# Side-chain replacements in an antibody Fv directed at adenosylcobinamide kinase

A protein surface crowded with charged and amide side chains is a difficult one to bind. Each polar group that a binder covers gives up water and needs a suitable partner, while the nonpolar patches between them are small. Such a site, formed by helices and adjoining loops, was addressed here on adenosylcobinamide kinase from Thermodesulfobacteriota. All structures and effects described were predicted by modelling, and none was checked by experiment.

Target sequence, possibly a single domain: MAKIILATGGSRSGKSGYTQNIAESLPGKRAFVATCPAPSEEDPEMLERVVRHQQDRFGADWDTIEEELDLQRVLREYTDVNILLIDCLTLWISNLIHQNPDISEDELTAICRELIQLSKQRGGTVIFVTNEVGCGIVPANSIARKFRDLSGRCNQAIAKGADEVIFFSCGLPLFLKK

Starting Fv: VH: QVQLQESGPGLVKPSETLSLTCTVSGGSINSRDFEWGWIRQPPGKGLEWIGSIYSSGSTDYNPSLKSRVTISVDTSKNQFSLKMNSMTAADTAVYYCAREYGSYYRTNGKPVYTIIFYWGQGTLVTVSS VL: QSALTQPPSVSGAPGQRVAISCTGSSANIGAGNFVHWYQQLPRTAPKLLIYGNDYRASGVPDRFSGSQSGTSASLVITGLQPEDEADYFCQSYDDSLDAVVFGTGTKVTVL

Here is the predicted structure of the unmutated complex.
Amino acid sequence: MAKIILATGGSRSGKSGYTQNIAESLPGKRAFVATCPAPSEEDPEMLERVVRHQQDRFGADWDTIEEELDLQRVLREYTDVNILLIDCLTLWISNLIHQNPDISEDELTAICRELIQLSKQRGGTVIFVTNEVGCGIVPANSIARKFRDLSGRCNQAIAKGADEVIFFSCGLPLFLKK
Amino acid sequence: QVQLQESGPGLVKPSETLSLTCTVSGGSINSRDFEWGWIRQPPGKGLEWIGSIYSSGSTDYNPSLKSRVTISVDTSKNQFSLKMNSMTAADTAVYYCAREYGSYYRTNGKPVYTIIFYWGQGTLVTVSS
Amino acid sequence: QSALTQPPSVSGAPGQRVAISCTGSSANIGAGNFVHWYQQLPRTAPKLLIYGNDYRASGVPDRFSGSQSGTSASLVITGLQPEDEADYFCQSYDDSLDAVVFGTGTKVTVL
């Protein structure tokens, strides 16, 4: 059964560097799973910059898998990869809401539980990265509130199934579950 | 919120074909993440899954009913339908449409579980001369 | 013979605890397939109560809990209320039948 790590915290919290170091310390083939939606066709220059930045960050020691929505497929099919770094679930939830604006908290929870079950069928390590969106100022509009609420449910479901949960603040890790 | 509403005849003669339609409101039937199913309940008895249709158009039917069941989707009307041939008195039941999530965390492509999140109100279909 | 068997009825007084068993086999619950529970009030459609063995659906009170062990599952209602009087069905997937299967159903009576 794979080791499952959830890393959460704010932007520039240190979690990206820490999770990359964990993945690079482990043996086997590594892949970065990019959940960022493709830039619009109206901005091909932005698309090229995003791709180049990802290649510069990880280089030849990493494969890159681009998947905006179907993380289940990635977990099921890329069985030759030992270390998956999924960055990030926060964007993935945004993509899901865009595709299914009527998705419920229970339906999202069921999907997140499936990600855990698929991860457990693997060897090696799966690292999920999230941003903390529930600890800030309450959003004014209903769509942003739904995003916050669904992100919270996802974090809870992933954390329940994870072996380690690490919260990053001020560049320092705090182990919530070990 | 997603709502499901069954429509169709309440009375069908033996040997005829049942045709039911489920209208989906508050959400799109063309969702890639969810499935659309039919379940029935004979009076005073338990529940029987009839089958489901996926966003791809692929169907999965209860093998005990497969030879006489067709489920289809009409995305232009946001509806899906059940057609069941050769009706008998044993097919008298309340028919429910449903929105489901299927999980496939096994490598054989078969669902490990199907969760029924939303049920229609049900429509009674009586098979009688 | 049904793939999932439940007692036909259980009863309890208000405030008491009742448990509903769902007995399966190695082809369904014993294969690791999850159990879901539905509540059906008189003359209404079923409603999701518990999913994935032990997750309560939104709006379901804490007095409902689910569990699974071996080839069987259980739904427990603590603090039984008059509004809990209903039929309860378990549901899983059966690998041998290649089908979604429902339990035989249990009528809960509040005395």

Residues were numbered sequentially along each chain, without an antibody numbering scheme. Each mutant was made from, and compared with, the best design up to that point, called the incumbent.

## Heavy-chain CDR-H2 and CDR-H1

Replacement of heavy-chain Asp60 to Tyr, in CDR-H2, gave a predicted gain and was carried forward. Neither residue made persistent contact with the target, so the contacts did not explain the result.

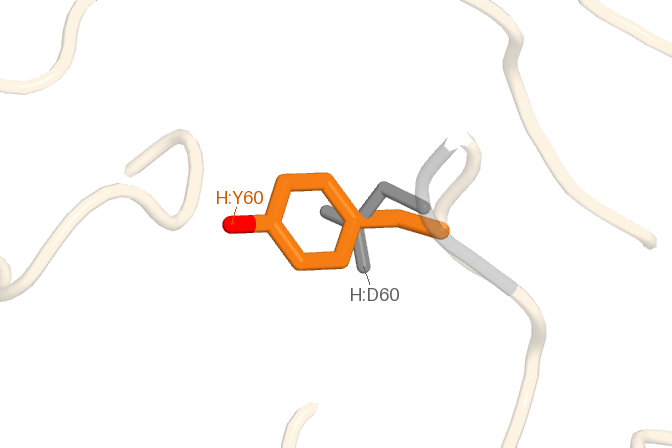
Heavy-chain Asp60 to Tyr, with the old side chain gray and the new one orange; target residues, blue in these close-ups, are too distant to appear here. Dashes in these pictures mark polar contacts in a single prediction; only those that persist from model to model count as bonds in the text.

Heavy-chain Asp33 to Ile, in CDR-H1, brought a predicted gain and entered the incumbent. The aspartate had hydrogen-bonded to target Asn100, whereas the isoleucine lay against target Leu96, Gln99 and Asn100. Covering this partly nonpolar patch was probably worth more than the hydrogen bond, and it removed a charge that would be costly to shield from water. Alongside it, heavy-chain Arg32 moved its salt bridge from target Asp70 to Glu68 and came to rest on Gln99.

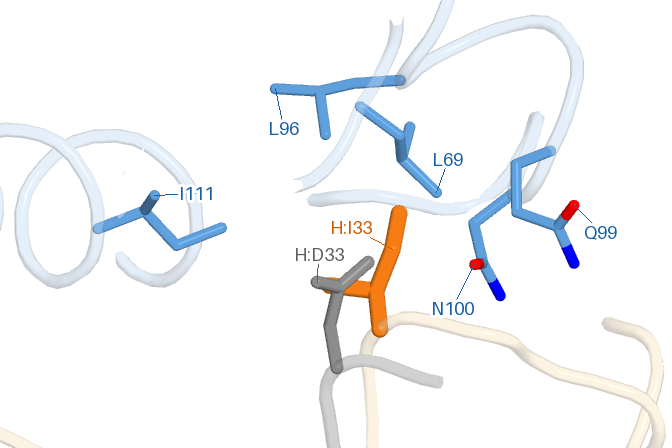
Heavy-chain Asp33 to Ile, with target Leu69, Leu96, Gln99, Asn100 and Ile111.

## The heavy-chain and light-chain loops across the site

A mutant combining heavy-chain Ile33 to Phe, Tyr104 to His, Tyr105 to Phe and Phe117 to Leu showed a predicted loss. Phe33 left the isoleucine's patch for target Asp70, suggesting that the patch did not suit every hydrophobic shape. In CDR-H3, His104 and Phe105 gave up the tyrosines' contacts with target Arg76, Glu114, Gln117 and Gln121. Leu117 still touched target Asp106 and Glu107 but no longer reached Ala110. The loss could not be assigned to any one replacement.

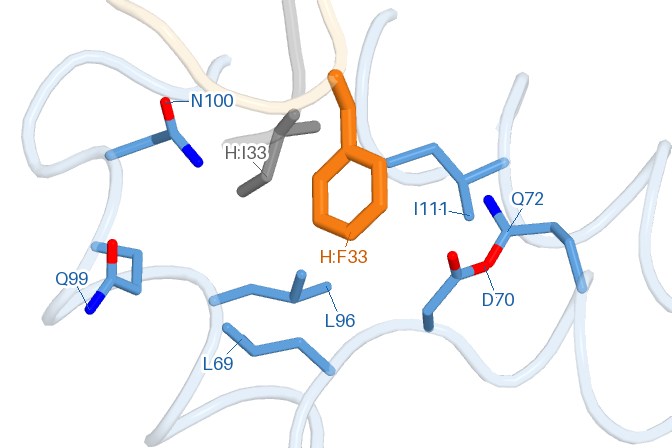
Heavy-chain Ile33 to Phe, with target Leu69, Asp70, Leu96, Gln99 and Asn100 among the residues drawn.

Heavy-chain Phe34 to Met and Tyr105 to Phe, together with light-chain Tyr51 to Trp and Tyr55 to Arg, produced a large predicted loss. Met34 kept target Ile103 and Glu107 but lost Asn100, and Phe105 kept a backbone hydrogen bond to target Gln121 but left Gln117. Trp51 shifted from target Asp106 toward Arg113. In CDR-L2, Tyr55 had rested on target Thr109, Arg113 and Lys160, and the arginine instead placed a positive charge near that lysine. Repulsion was a plausible contributor, although it was not isolated.

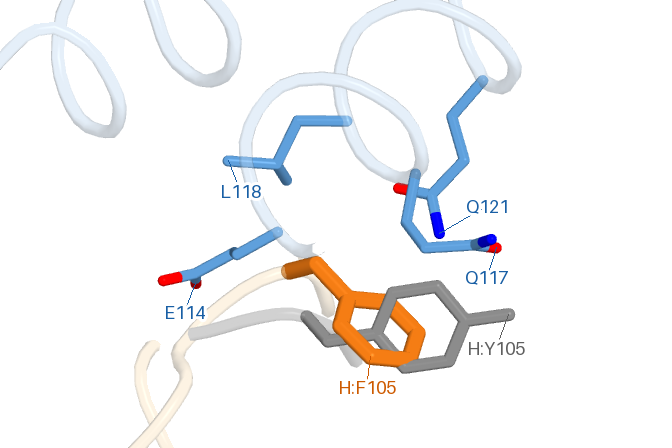
Heavy-chain Tyr105 to Phe, with target Glu114, Gln117, Leu118 and Gln121.

A predicted loss followed heavy-chain Arg32 to Ile. The arginine had paired with target Glu68 and lain along Leu69 and Gln99. Isoleucine retained only Leu69, and the adjacent heavy-chain Ile33 also slipped off target Gln99. The position appeared to benefit from arginine's reach, and perhaps its charge.

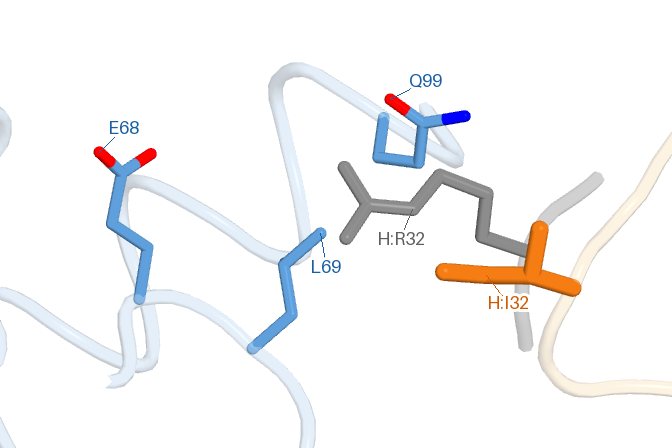
Heavy-chain Arg32 to Ile, with target Glu68, Leu69 and Gln99.

Heavy-chain Arg32 to Gln, Tyr105 to Ser and Thr107 to Trp, combined with light-chain Ser58 to His, gave a predicted loss. Gln32 formed no salt bridge and only grazed the target. Ser105 lost the tyrosine's contacts, and position 107 stayed clear of the target with either residue. His58 preserved a backbone hydrogen bond to target Asp106 but lacked the one from the serine hydroxyl. The outcome was consistent with a preference for Arg32, without singling it out.

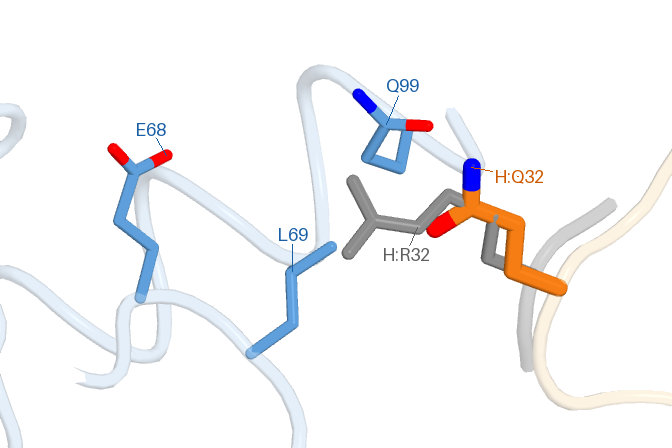
Heavy-chain Arg32 to Gln, with target Glu68, Leu69 and Gln99.

Light-chain Asp95 to Val, in CDR-L3, left the prediction essentially unchanged and was not retained. Neither side chain engaged the target. Heavy-chain Tyr105 lost touch with target Gln117, at no evident cost.

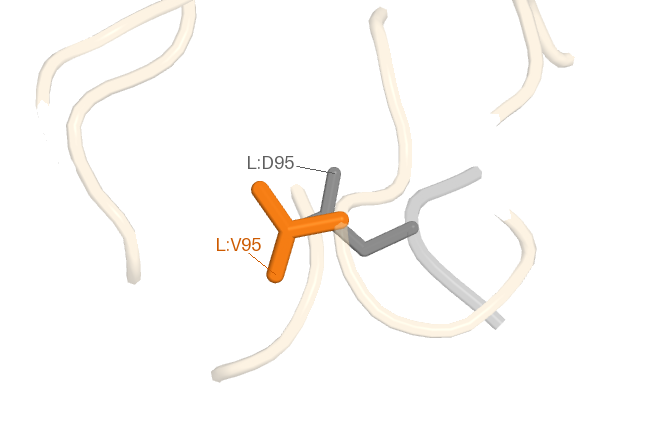
Light-chain Asp95 to Val, with no target residue near enough to draw.

The mutant carrying heavy-chain Gly27 to His and Phe117 to Lys, with light-chain Tyr55 to Asp and Ser58 to Lys, suffered a large predicted loss. On paper its charges were well matched: Lys117 paired with target Asp106, Asp55 with target Arg113 and Lys160, and Lys58 with target Glu105. His27 also hydrogen-bonded to target Asn100. However, the aromatic cover that Phe117 and Tyr55 had given target Ala110 and Thr109 was gone, as was the Ser58 hydroxyl. Salt bridges must repay the cost of removing water from both charges, and these probably failed to compensate for the lost packing.

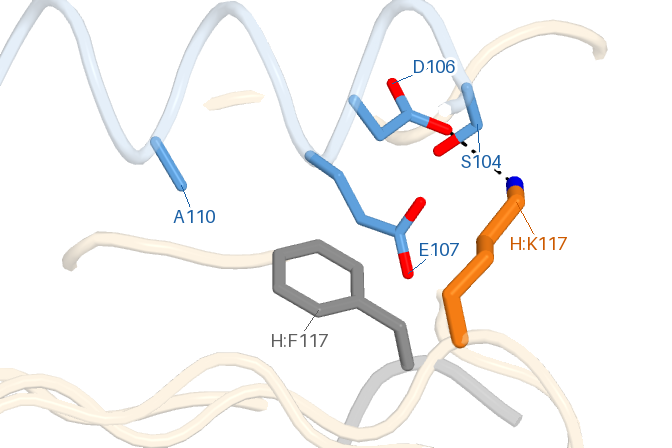
Heavy-chain Phe117 to Lys, with target Ser104, Asp106, Glu107 and Ala110.

No appreciable predicted change came from heavy-chain Ser58 to Gln, and the incumbent stood. This CDR-H2 position had no lasting contact with the target before or after.

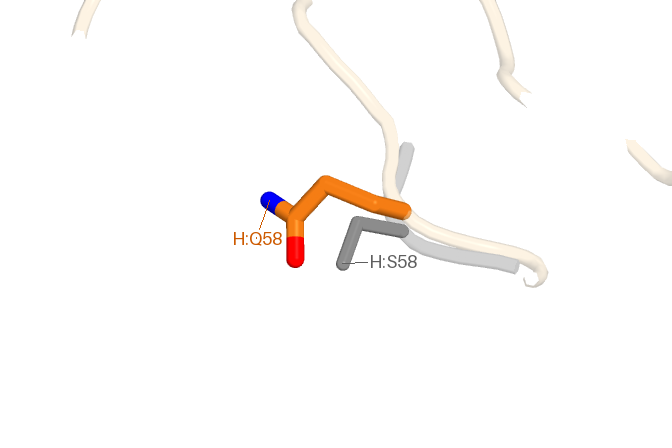
Heavy-chain Ser58 to Gln, with no target residue within drawing range.

## CDR-H3 and the surrounding interface

Heavy-chain Ser103 to Asn, in CDR-H3, resulted in a predicted loss. The serine had sat against target Glu114 and hydrogen-bonded to it, whereas asparagine merely brushed that residue. Contacts with target Gln99, Arg113 and Gln117 lapsed elsewhere. The larger amide was presumably unable to reproduce the close approach of the hydroxyl.

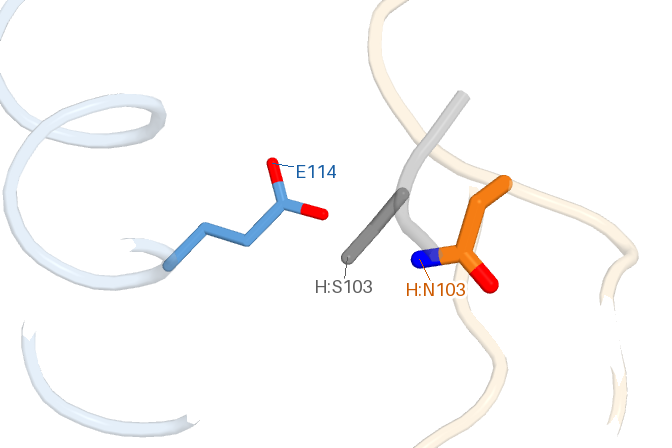
Heavy-chain Ser103 to Asn, with target Glu114.

With light-chain Tyr51 to Phe, a framework replacement, the prediction stayed about level, and tyrosine was kept. Both rings lay across target Asp106, Thr109 and Ala110, suggesting that the ring did the useful work in this background and the hydroxyl was dispensable.

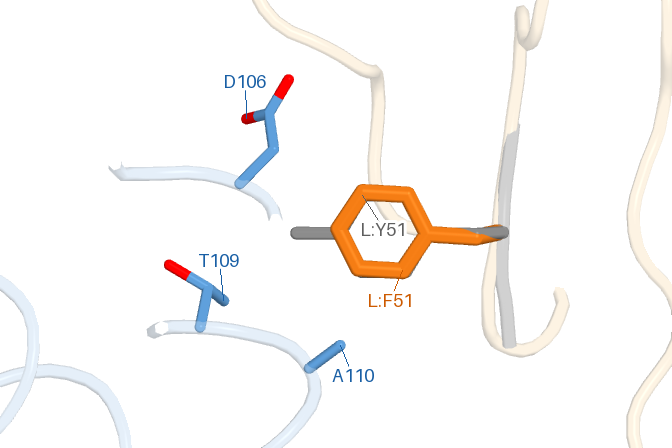
Light-chain Tyr51 to Phe, with target Asp106, Thr109 and Ala110.

Heavy-chain Gly26 to Asn, Ser31 to His, Arg32 to His and Ser103 to His together led to a predicted loss. Position 26 remained at the fringe of target Asp102, while His31 kept the serine's hydrogen bond to target Asn100 and added one to Asp102. His32 forfeited the arginine's salt bridge and close packing, and His103 traded target Glu114 for a hydrogen bond to Arg76. Single replacements at positions 32 and 103 had already proved unfavorable, so these may have outweighed any benefit from His31.

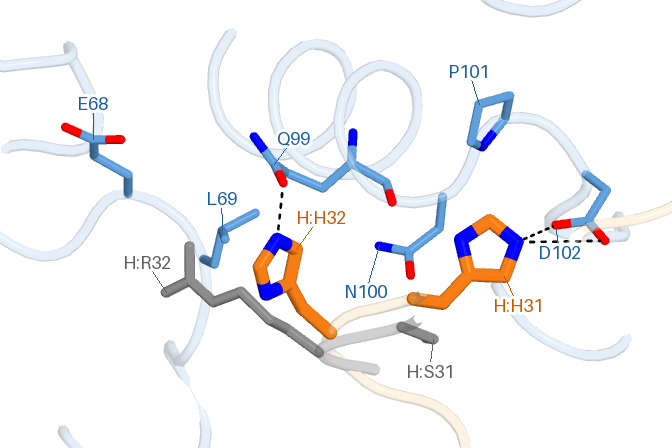
Heavy-chain Ser31 to His and Arg32 to His, with target Glu68, Leu69, Gln99, Asn100, Pro101 and Asp102.

Heavy-chain Phe117 to Gln alone caused a large predicted loss. The mutant could not be placed reliably on the target, so its contacts were unknown. The phenylalanine had covered target Ala110 and lain against Asp106 and Glu107. Despite those acidic neighbors, the position seemed to need a broad nonpolar face, a reading that also fitted the mutants containing Leu117 or Lys117.

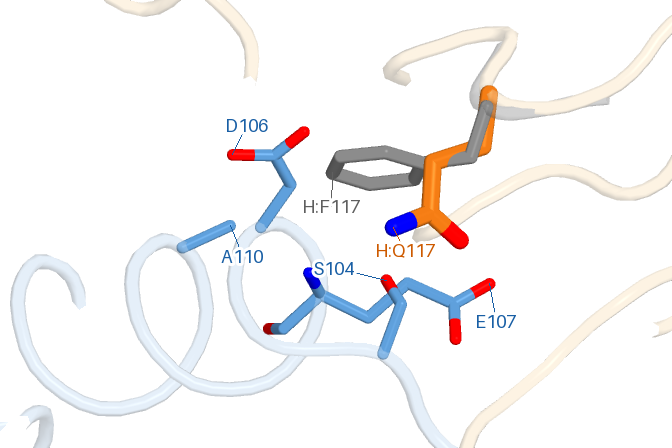
Heavy-chain Phe117 to Gln, superimposed on the incumbent's pose, with target Ser104, Asp106, Glu107 and Ala110.

For heavy-chain Tyr101 to Phe, in CDR-H3, the outcome was a predicted loss. The ring stayed against target Ile111 and Glu114 and also reached Ala110, but the hydrogen bonds to target Gln72 and Glu114 disappeared. Heavy-chain Arg32 lost its salt bridge as well. Unlike that of light-chain Tyr51, this hydroxyl had polar partners in the incumbent, which probably explained its value.

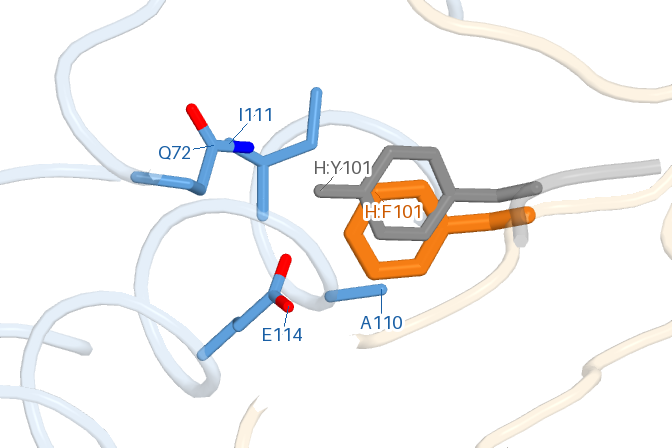
Heavy-chain Tyr101 to Phe, with target Gln72, Ala110, Ile111 and Glu114.

Heavy-chain Tyr105 to Asp, Asn108 to Thr and Ile115 to Val, with light-chain Asp95 to Asn, yielded a predicted gain, and all were carried forward. Asp105 relinquished the tyrosine's contacts with target Gln117 and Gln121. Positions 108 and 95 remained out of contact, and Val115, like isoleucine, only skimmed target Ala110. Heavy-chain Ser103 acquired a hydrogen bond to target Arg76. CDR-H3 may have settled differently, but the contacts did not identify the replacement responsible.

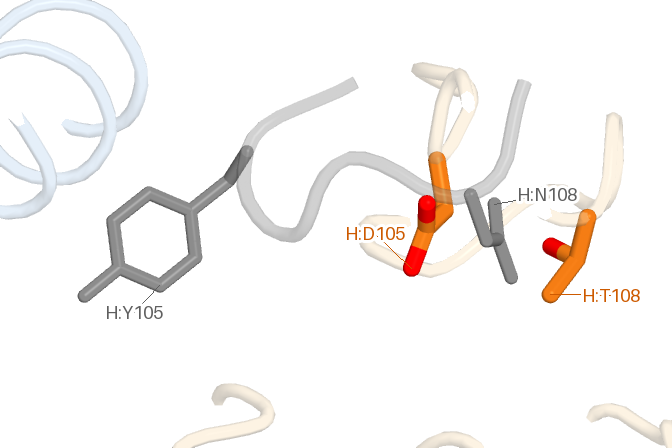
Heavy-chain Tyr105 to Asp and Asn108 to Thr, with the old binder overlaid on the new pose and no target residue close enough to show.

## The resulting interface

This last mutant was the best design overall, with a confidently modelled interface and a large predicted gain over the start. It carried heavy-chain Ile33, Tyr60, Asp105, Thr108 and Val115, and light-chain Asn95.

Final Fv: VH: QVQLQESGPGLVKPSETLSLTCTVSGGSINSRIFEWGWIRQPPGKGLEWIGSIYSSGSTYYNPSLKSRVTISVDTSKNQFSLKMNSMTAADTAVYYCAREYGSYDRTTGKPVYTVIFYWGQGTLVTVSS VL: QSALTQPPSVSGAPGQRVAISCTGSSANIGAGNFVHWYQQLPRTAPKLLIYGNDYRASGVPDRFSGSQSGTSASLVITGLQPEDEADYFCQSYDNSLDAVVFGTGTKVTVL

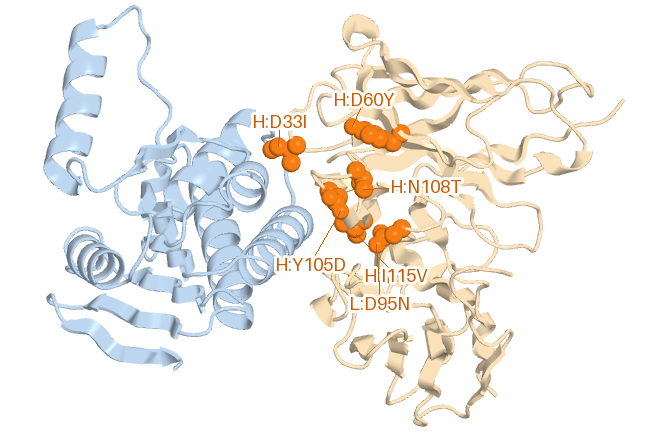
The whole final complex, with the target pale blue, the binder pale orange and side chains that differ from the start as orange spheres.

The predictions favored nonpolar cover at particular points on this polar surface. Heavy-chain position 117 called for phenylalanine over target Asp106, Glu107 and Ala110, and position 33 for a branched aliphatic side chain beside target Leu96. Light-chain position 51 accepted either tyrosine or phenylalanine. Heavy-chain Phe34 and light-chain Tyr55 and Ser58 also seemed worth keeping, although they were replaced only in combinations.

Among polar groups, the predictions favored the hydroxyls of heavy-chain Tyr101 and Ser103, both directed at target Glu114. Arginine was preferred at heavy-chain position 32, perhaps largely for its packing along target Leu69 and Gln99, since the final model lacked its salt bridge. Heavy-chain Arg99, never varied, paired with target Asp102 and Glu107.

The predictions argued against exchanging well-seated aromatic rings for polar or charged side chains, even where salt bridges resulted, and against enlarging heavy-chain Ser103. With less certainty, they also disfavored a positive charge beside target Lys160.